# A minibinder against a DUF1844 domain-containing protein

The target was a DUF1844 domain-containing protein from Actinomycetota.

Target sequence: MSETNEQITDLADVPAVEIVARYSIELLNVAAVHCGLAENGREADLDEARKLINAVAGLITGAAAYMGDQHARILRNALREVQLAFREASPIKDAPGEGPGEKFTGPVN

Starting minibinder sequence: MDFFERVLMKEIENNPKYKELYEIVKKLIENGEDDKVFELMSKFKDDPESYMLLFLLYFVLQEQADQ

The predicted pose of the binder on its target:
Amino acid sequence: MSETNEQITDLADVPAVEIVARYSIELLNVAAVHCGLAENGREADLDEARKLINAVAGLITGAAAYMGDQHARILRNALREVQLAFREASPIKDAPGEGPGEKFTGPVN
Amino acid sequence: MDFFERVLMKEIENNPKYKELYEIVKKLIENGEDDKVFELMSKFKDDPESYMLLFLLYFVLQEQADQ
């Protein structure tokens, strides 16, 4: 990709928790866009949001087993917020426990 | 501002230690001293909460600088 760089050129040299955090952030940001949270007024796509939230919830849940709940707290807070944004954007709400990611997190309030 | 940036900023505003680390990392990135952020992170290897926060701050603030 870039010639400048830099010091880290092999992802295998990056600690696993940083790899997971980076991809979790990217998935959360795209899921939020599909929940209608983009600043540019992009149209929501709740089918895509559901897929992404389910995937990232699994990823964050798996990573918590290695990092502990305290270390993953910020990522889990972001996941909860996007789950709530999905609910707010849905014209018909999922039953508790049936929303995206809730297999991993439990029902969101 | 990205969705995750908003979440992270709320965490920082509610925690004085986090706010202190945010200001340090922000200054380093504004001065182009990214290597010093990694040096700071290495000092927190025994404090995983602070280590993870510094990583998240670097990732988010580096992206703002590229925008």

Every structure and every judgement about binding given here came from computation, and none from experiment.

## The binder's periphery and the surface around target I25 and I74

In the first trial, the D34Y substitution enhanced predicted affinity for the target. Neither the aspartate nor the tyrosine at this site in binder helix 3 kept any lasting contact with the target, so the contacts did not explain the gain. The variant became the best design so far.

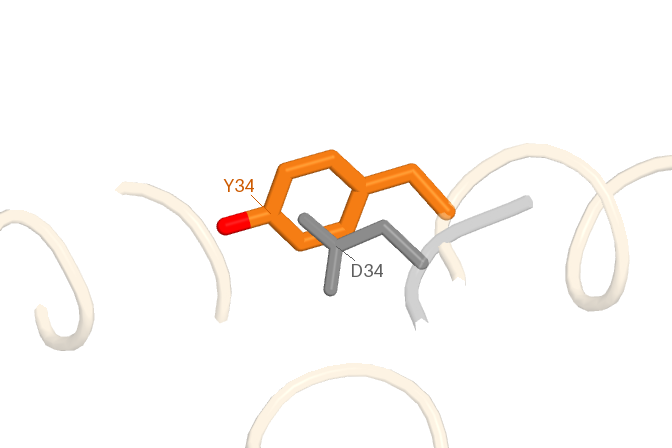
The binder's D34Y change, with the old side chain in gray and the new one in orange; target residues, blue in the close-ups, were too distant to be drawn here. Each close-up shows one of several predicted models, with close polar atoms joined by dashes; the text counts only contacts that most of the models share.

For M1E, E49K and L56I together, the predicted outcome was a large loss of affinity, and the binder could no longer be placed reliably on the target. Beforehand, the backbone of binder M1 had hydrogen-bonded to target E39. In helix 4, binder E49 had rested against target Q70 and formed a salt bridge with R73, while binder L56 had lain against target I25 and I74. A lysine facing R73 would turn attraction into repulsion, as might a glutamate near E39, but no single change could be blamed. All three were discarded.

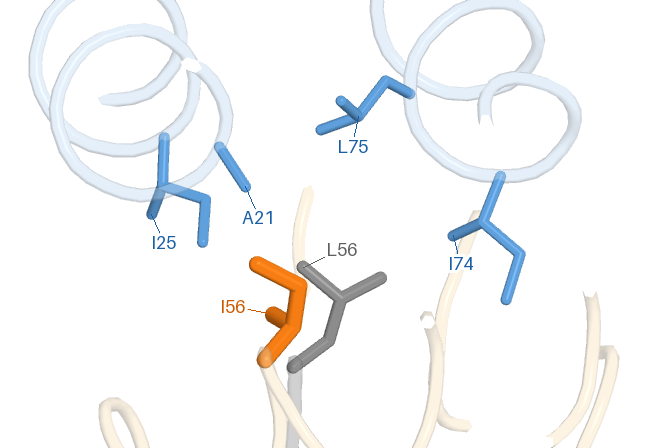
Binder L56I beside target A21, I25, I74 and L75, with the variant laid onto the earlier design's pose.

In the model, L56F appeared to leave the binder worse at binding the target. The phenylalanine kept the leucine's contacts with target I25 and I74 and also reached L75. Elsewhere, binder E49 gained a backbone hydrogen bond with target H71 but lost its salt bridge to R73, and binder D2 lost its hydrogen bond to target N29. The larger ring may have fitted only by disturbing its surroundings, and L56 was retained.

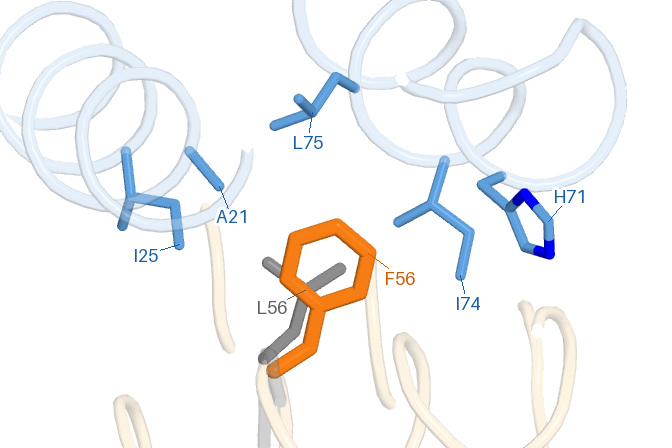
Binder L56F among target A21, I25, H71, I74 and L75.

As a result of D2L, R6Y and L53W, much of the predicted affinity was lost. Binder D2, in the N-terminal loop, had hydrogen-bonded to target N29, which the leucine only grazed. Binder R6, in helix 1, had formed a salt bridge with target E39, whereas the tyrosine merely brushed E81. The tryptophan in helix 4 met target I74 more fully than L53 had, but binder L8 lost I74 and binder E11 lost its hydrogen bond to target N77. Trading polar partnerships for hydrophobic bulk seemed a poor exchange, although the changes were not separated. None was kept.

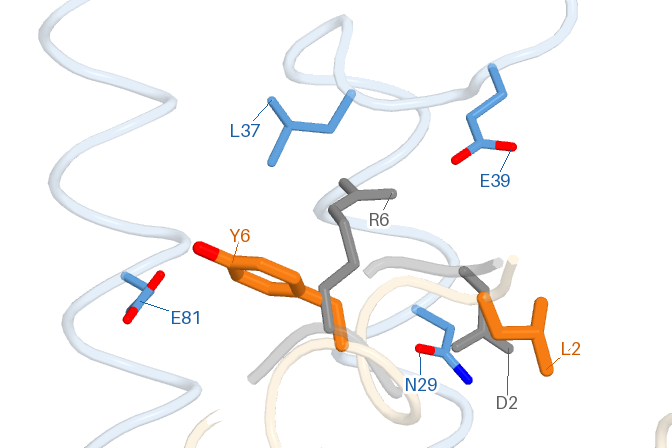
Binder D2L and R6Y near target N29, L37, E39 and E81.

## Helices 1 and 4 and the target face around E18 and R22

The F59I substitution greatly enhanced predicted affinity. Like the phenylalanine before it, the isoleucine in helix 4 sat against target R22 and I25. The differences lay around it: binder Q62 gained a hydrogen bond to target R22 and binder F4 reached target L28, while binder F4 and L8 lost target I74 and binder D2 lost its hydrogen bond to target N29. A more compact hydrophobic side chain probably let the helix settle better against the target. This variant became the best design so far.

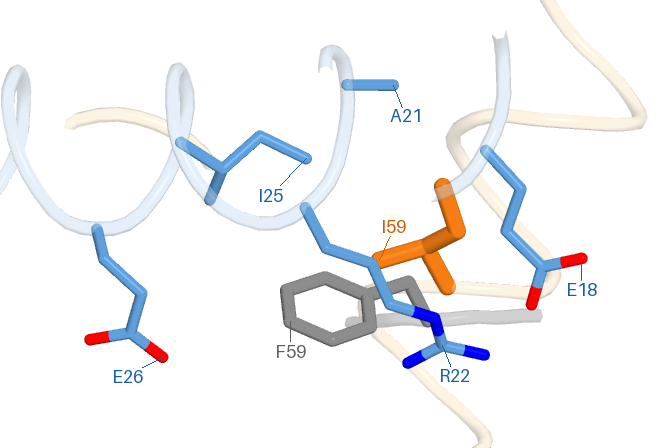
Binder F59I beside target E18, A21, R22, I25 and E26.

For D2N, E23P and F38Y, the prediction was a large loss of affinity. The asparagine hydrogen-bonded to target N29, which the aspartate had only leaned against, and binder positions 23 and 38 had no persistent target contact before or after. The binder nevertheless shifted on the target, and its F3 lost target L28, A78 and a backbone hydrogen bond with N29. Proline cannot donate the backbone hydrogen bond that a helix needs, so E23P in helix 2 was a plausible, though unisolated, cause. The set was rejected.

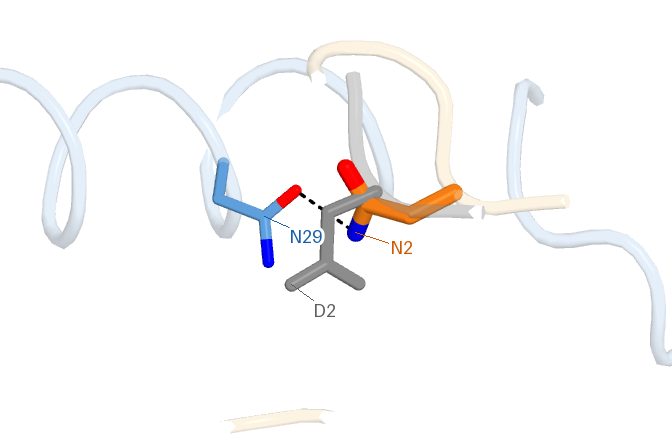
Binder D2N next to target N29.

With V7F, E63Q and A65L, the modelled binder appeared worse at binding the target. In helix 1, binder V7 had touched target A78, and the phenylalanine spread over I74, N77 and E81 as well. In helix 4, E63Q removed a negative charge close to target E26, and position 65 stayed clear of the target. These apparent advantages came with losses: binder F4 left target L28, binder E11 left target I74, and binder Q62 no longer bonded to target R22. The responsible change could not be identified, and none was carried forward.

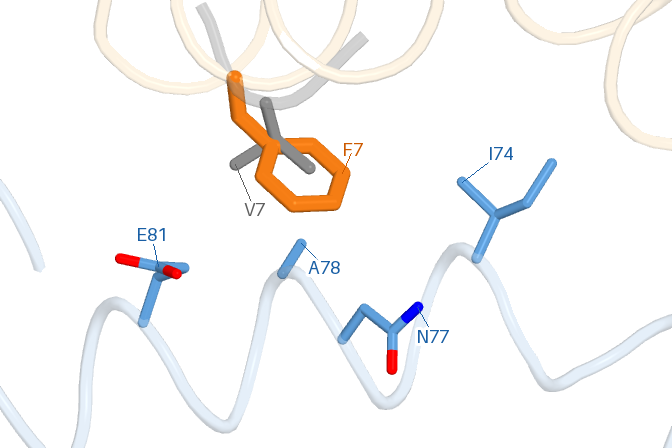
Binder V7F against target I74, N77, A78 and E81.

Through D2N, F38Y and F55I, predicted affinity was gained. Binder position 2 still lay against target N29, and the isoleucine in helix 4 covered target V17 and E18 as F55 had. The tyrosine in helix 3 reached target E18, which F38 had not, and hydrogen-bonded to it, a role suited to its hydroxyl. Binder Y51 and M52 also gained target V17, and binder Y18 bonded to target R73. The credit could not be divided, but the presence of D2N and F38Y here strengthened the suspicion that proline had caused the earlier loss. All three changes entered the best design so far.

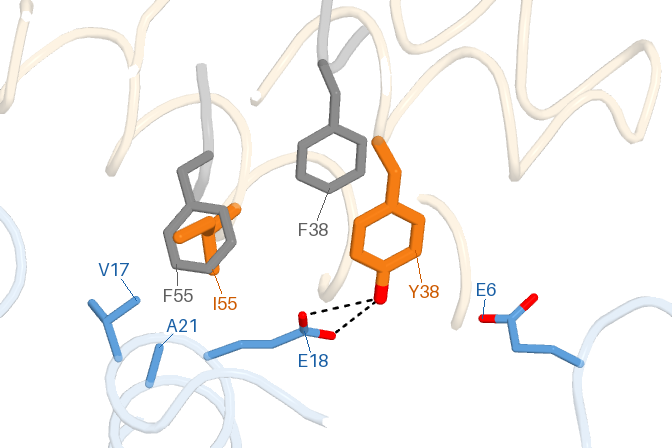
Binder F55I and F38Y near target E6, V17, E18 and A21.

## Helix 2 and the rim near target E81

The N31A substitution was neutral with respect to predicted affinity. This position in binder helix 2 did not engage the target with either side chain, so removing the amide cost nothing evident. The change was not adopted.

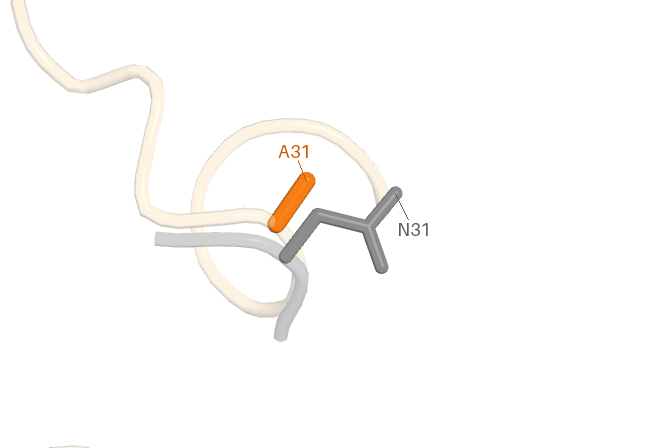
Binder N31A, with no target residue close enough to be drawn.

For K10R, the predicted outcome was essentially no change in affinity. Binder K10, in helix 1, had only just reached target E81, whereas the arginine formed a salt bridge with it, and binder M52 picked up target M67. An ion pair at the edge of an interface competes with water, which may be why it added so little. K10 stayed.

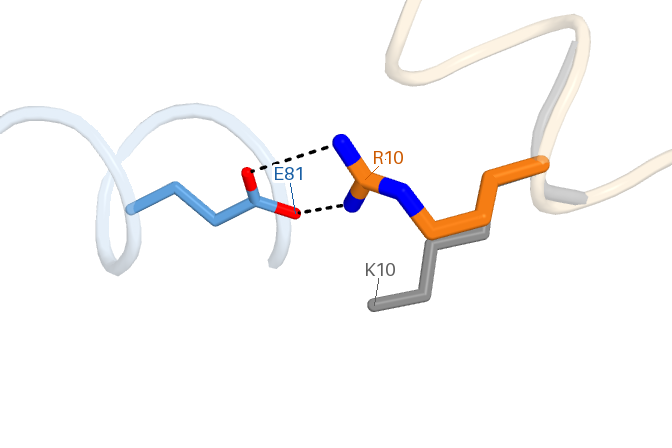
Binder K10R beside target E81.

In the model, K27R left the binder no better or worse at binding the target. The change preserved a positive charge at a helix 2 site that made no sustained target contact. Binder Y51 lost its contact with target V17 without apparent cost, and the lysine was kept.

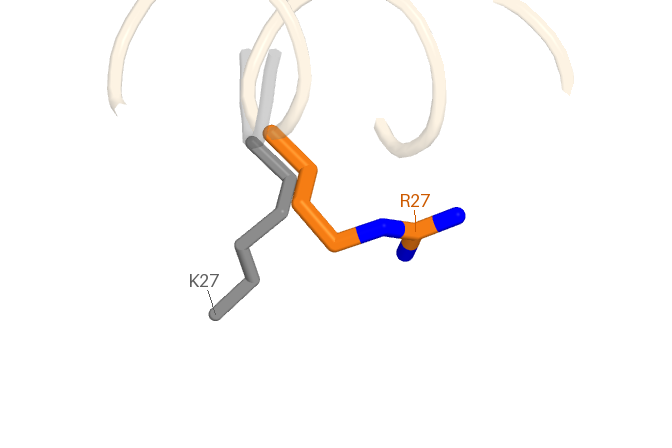
Binder K27R, with no target residue near enough to appear.

## The hydrophobic core of the interface and the edges at target R73 and E26

As a result of I59T, predicted affinity was lost. In the best design so far, binder I59 lay against target A21, R22 and I25. Threonine kept R22 and I25 but no longer reached A21, and the hydrogen bond from binder Q62 to target R22 disappeared. Threonine branches like isoleucine but is shorter and polar. Taken with the earlier phenylalanine, this suggested a site suited to a hydrophobic side chain of intermediate size, and I59 was retained.

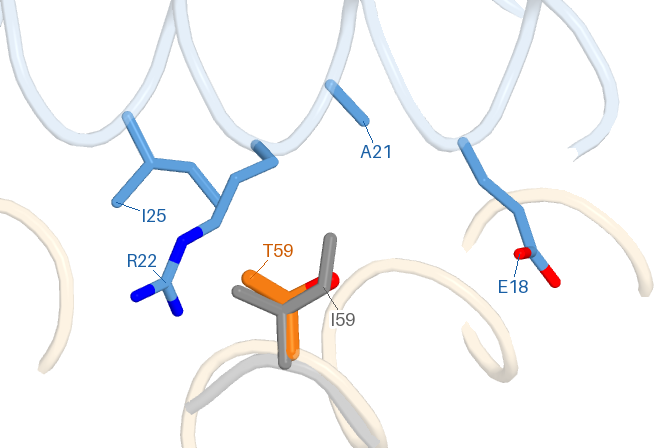
Binder I59T beside target E18, A21, R22 and I25.

The combined M1L, E11D and Y51F substitutions reduced predicted affinity. Binder position 1 remained in only glancing contact with target E39. In helix 1, aspartate kept the salt bridge to target R73 and the contact with I74, but lost the hydrogen bond that the longer E11 had made to N77. In helix 4, binder Y51 had rested on target V17 and H71, while the phenylalanine only skimmed V17. Either the shorter acid or the missing hydroxyl could have mattered, and the set was dropped.

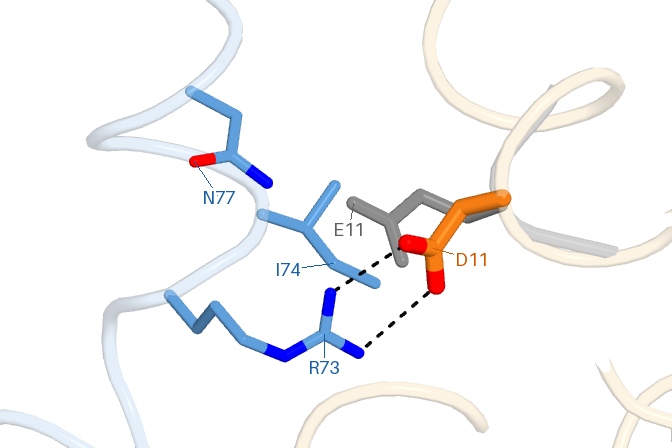
Binder E11D near target R73, I74 and N77.

For V7F, N31A and L56S, the computed outcome was a loss of affinity. The phenylalanine extended from target A78 to N77 and E81, and position 31 remained away from the target. The serine gave up the hold of binder L56 on target I25 and scarcely reached I74. Binder M52 and L53 moved onto target I74, but binder F3 and F4 lost target L37 and L75, respectively. A small polar residue on this hydrophobic patch was a likely, though unproven, liability. The changes were not kept.

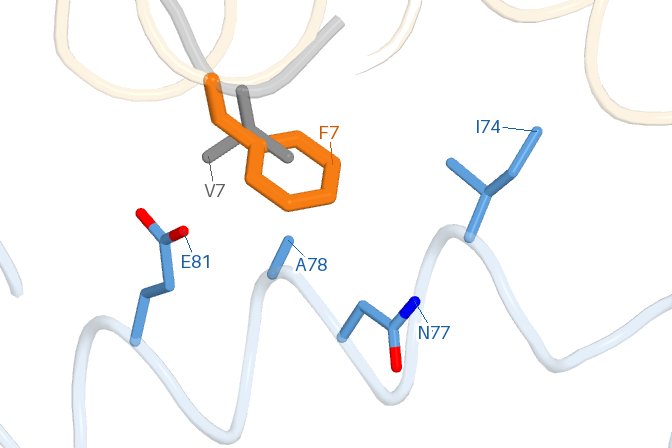
Binder V7F near target I74, N77, A78 and E81.

E49L appeared to leave the modelled binder worse at binding the target. The leucine preserved the contact with target Q70 but could not replace the glutamate's salt bridge to R73, and a new contact between binder L8 and target I74 did not compensate. Because this change was made alone, it supported a role for negative charge at position 49, consistent with the earlier loss when lysine was among the changes. E49 remained.

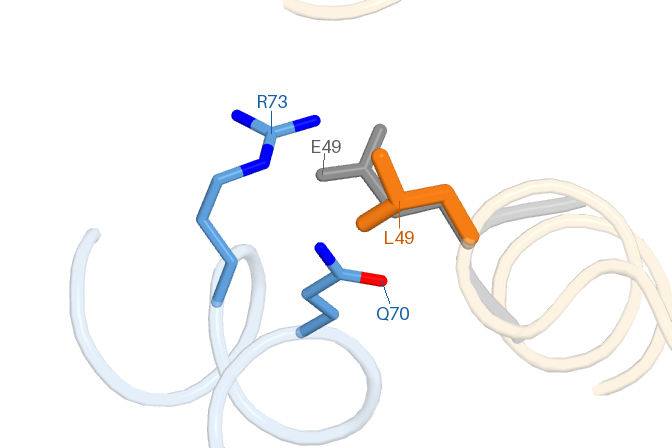
Binder E49L beside target Q70 and R73.

With V7F, I29V and N31A, predicted affinity was neither gained nor lost. Both helix 2 positions stayed away from the target. The phenylalanine again spread beyond target A78, to I74, N77 and E81, while binder E11 lost both target I74 and its salt bridge to R73. The ring thus seemed to displace contacts as well as add them. The set was not adopted, but its neutrality pointed toward L56S as the cost in the earlier trial that shared V7F and N31A.

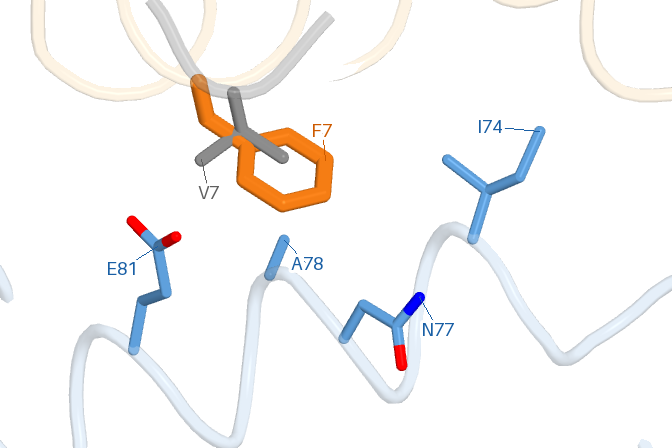
Binder V7F alongside target I74, N77, A78 and E81.

The N31A, F44H and L56S substitutions together reduced predicted affinity. Neither binder position 31 nor position 44, in helix 3, engaged the target before or after. The serine once more lost target I25 and nearly lost I74, and binder E49 and M52 parted from target Q70 and V17, respectively. An indirect effect of F44H could not be excluded, but a second loss with L56S reinforced the case for leucine. The variant was set aside.

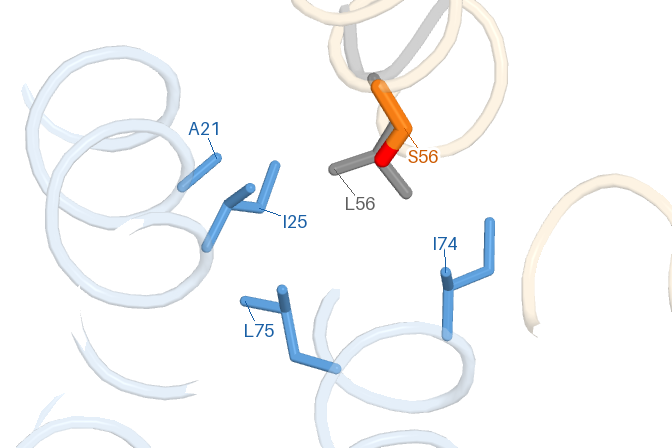
Binder L56S near target A21, I25, I74 and L75.

For E63Q alone, the prediction was no appreciable change in affinity. Binder E63 had no stable target contact in the best design so far, and the glutamine formed a hydrogen bond with target E26. Meanwhile, binder Y18 lost its bond to target R73 and binder Y51 lost target V17, which may have offset the new interaction. The change was not carried forward.

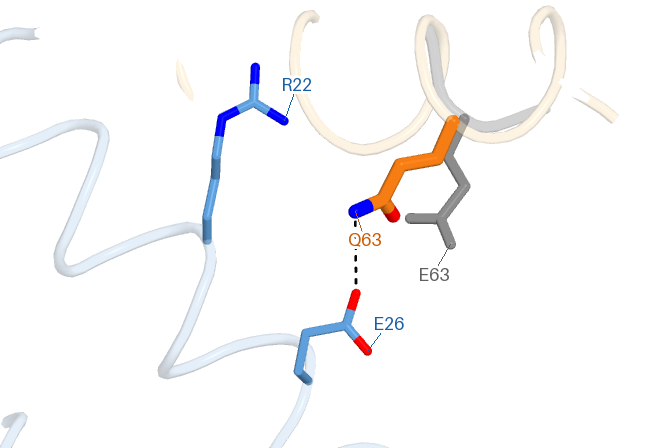
Binder E63Q near target R22 and E26.

## The interface as a whole

The best design overall carried D2N, D34Y, F38Y, F55I and F59I. It was predicted to bind far better than the starting design, and its interface was modelled with confidence.

Final minibinder sequence: MNFFERVLMKEIENNPKYKELYEIVKKLIENGEYDKVYELMSKFKDDPESYMLLILLYIVLQEQADQ

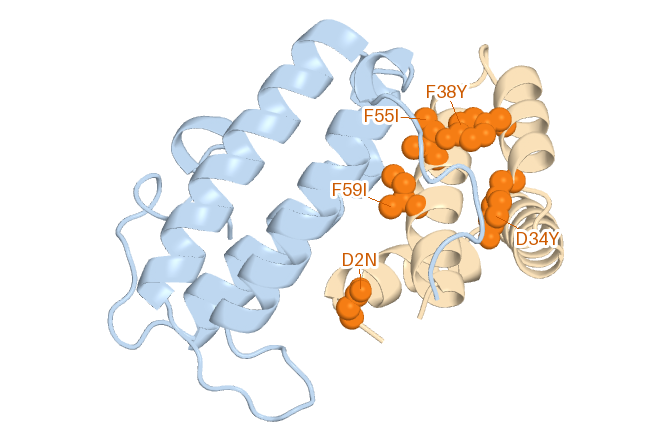
The whole final complex, with the target in pale blue, the binder in pale orange and the side chains that differ from the start as orange spheres.

The predictions favored a binder that covered the target's hydrophobic helical face with helices 1 and 4. Binder F3 spanned target L28, A32, L37, A78, E81 and V82, and binder F4 covered target I25, I74, L75 and A78, although neither phenylalanine was varied. In helix 4, binder Y51, M52 and I55 gathered around target V17. Fit appeared to matter more than bulk: leucine was favored at binder position 56, against target I25 and I74, and isoleucine at position 59, against target A21, R22 and I25.

Around this core, the favored design offered complementary polar groups. Binder E49 and E11 paired with target R73, with the clearest support for E49, and E11 also reached target N77. Binder R6 paired with target E39, while binder Y38 and Q62 hydrogen-bonded to target E18 and R22, respectively. Additional polar bonds to target E81 or E26 brought no predicted benefit. The predictions argued against phenylalanine or small polar residues at binder positions 56 and 59, against removing the negative charge facing target R73 and, less directly, against proline within helix 2.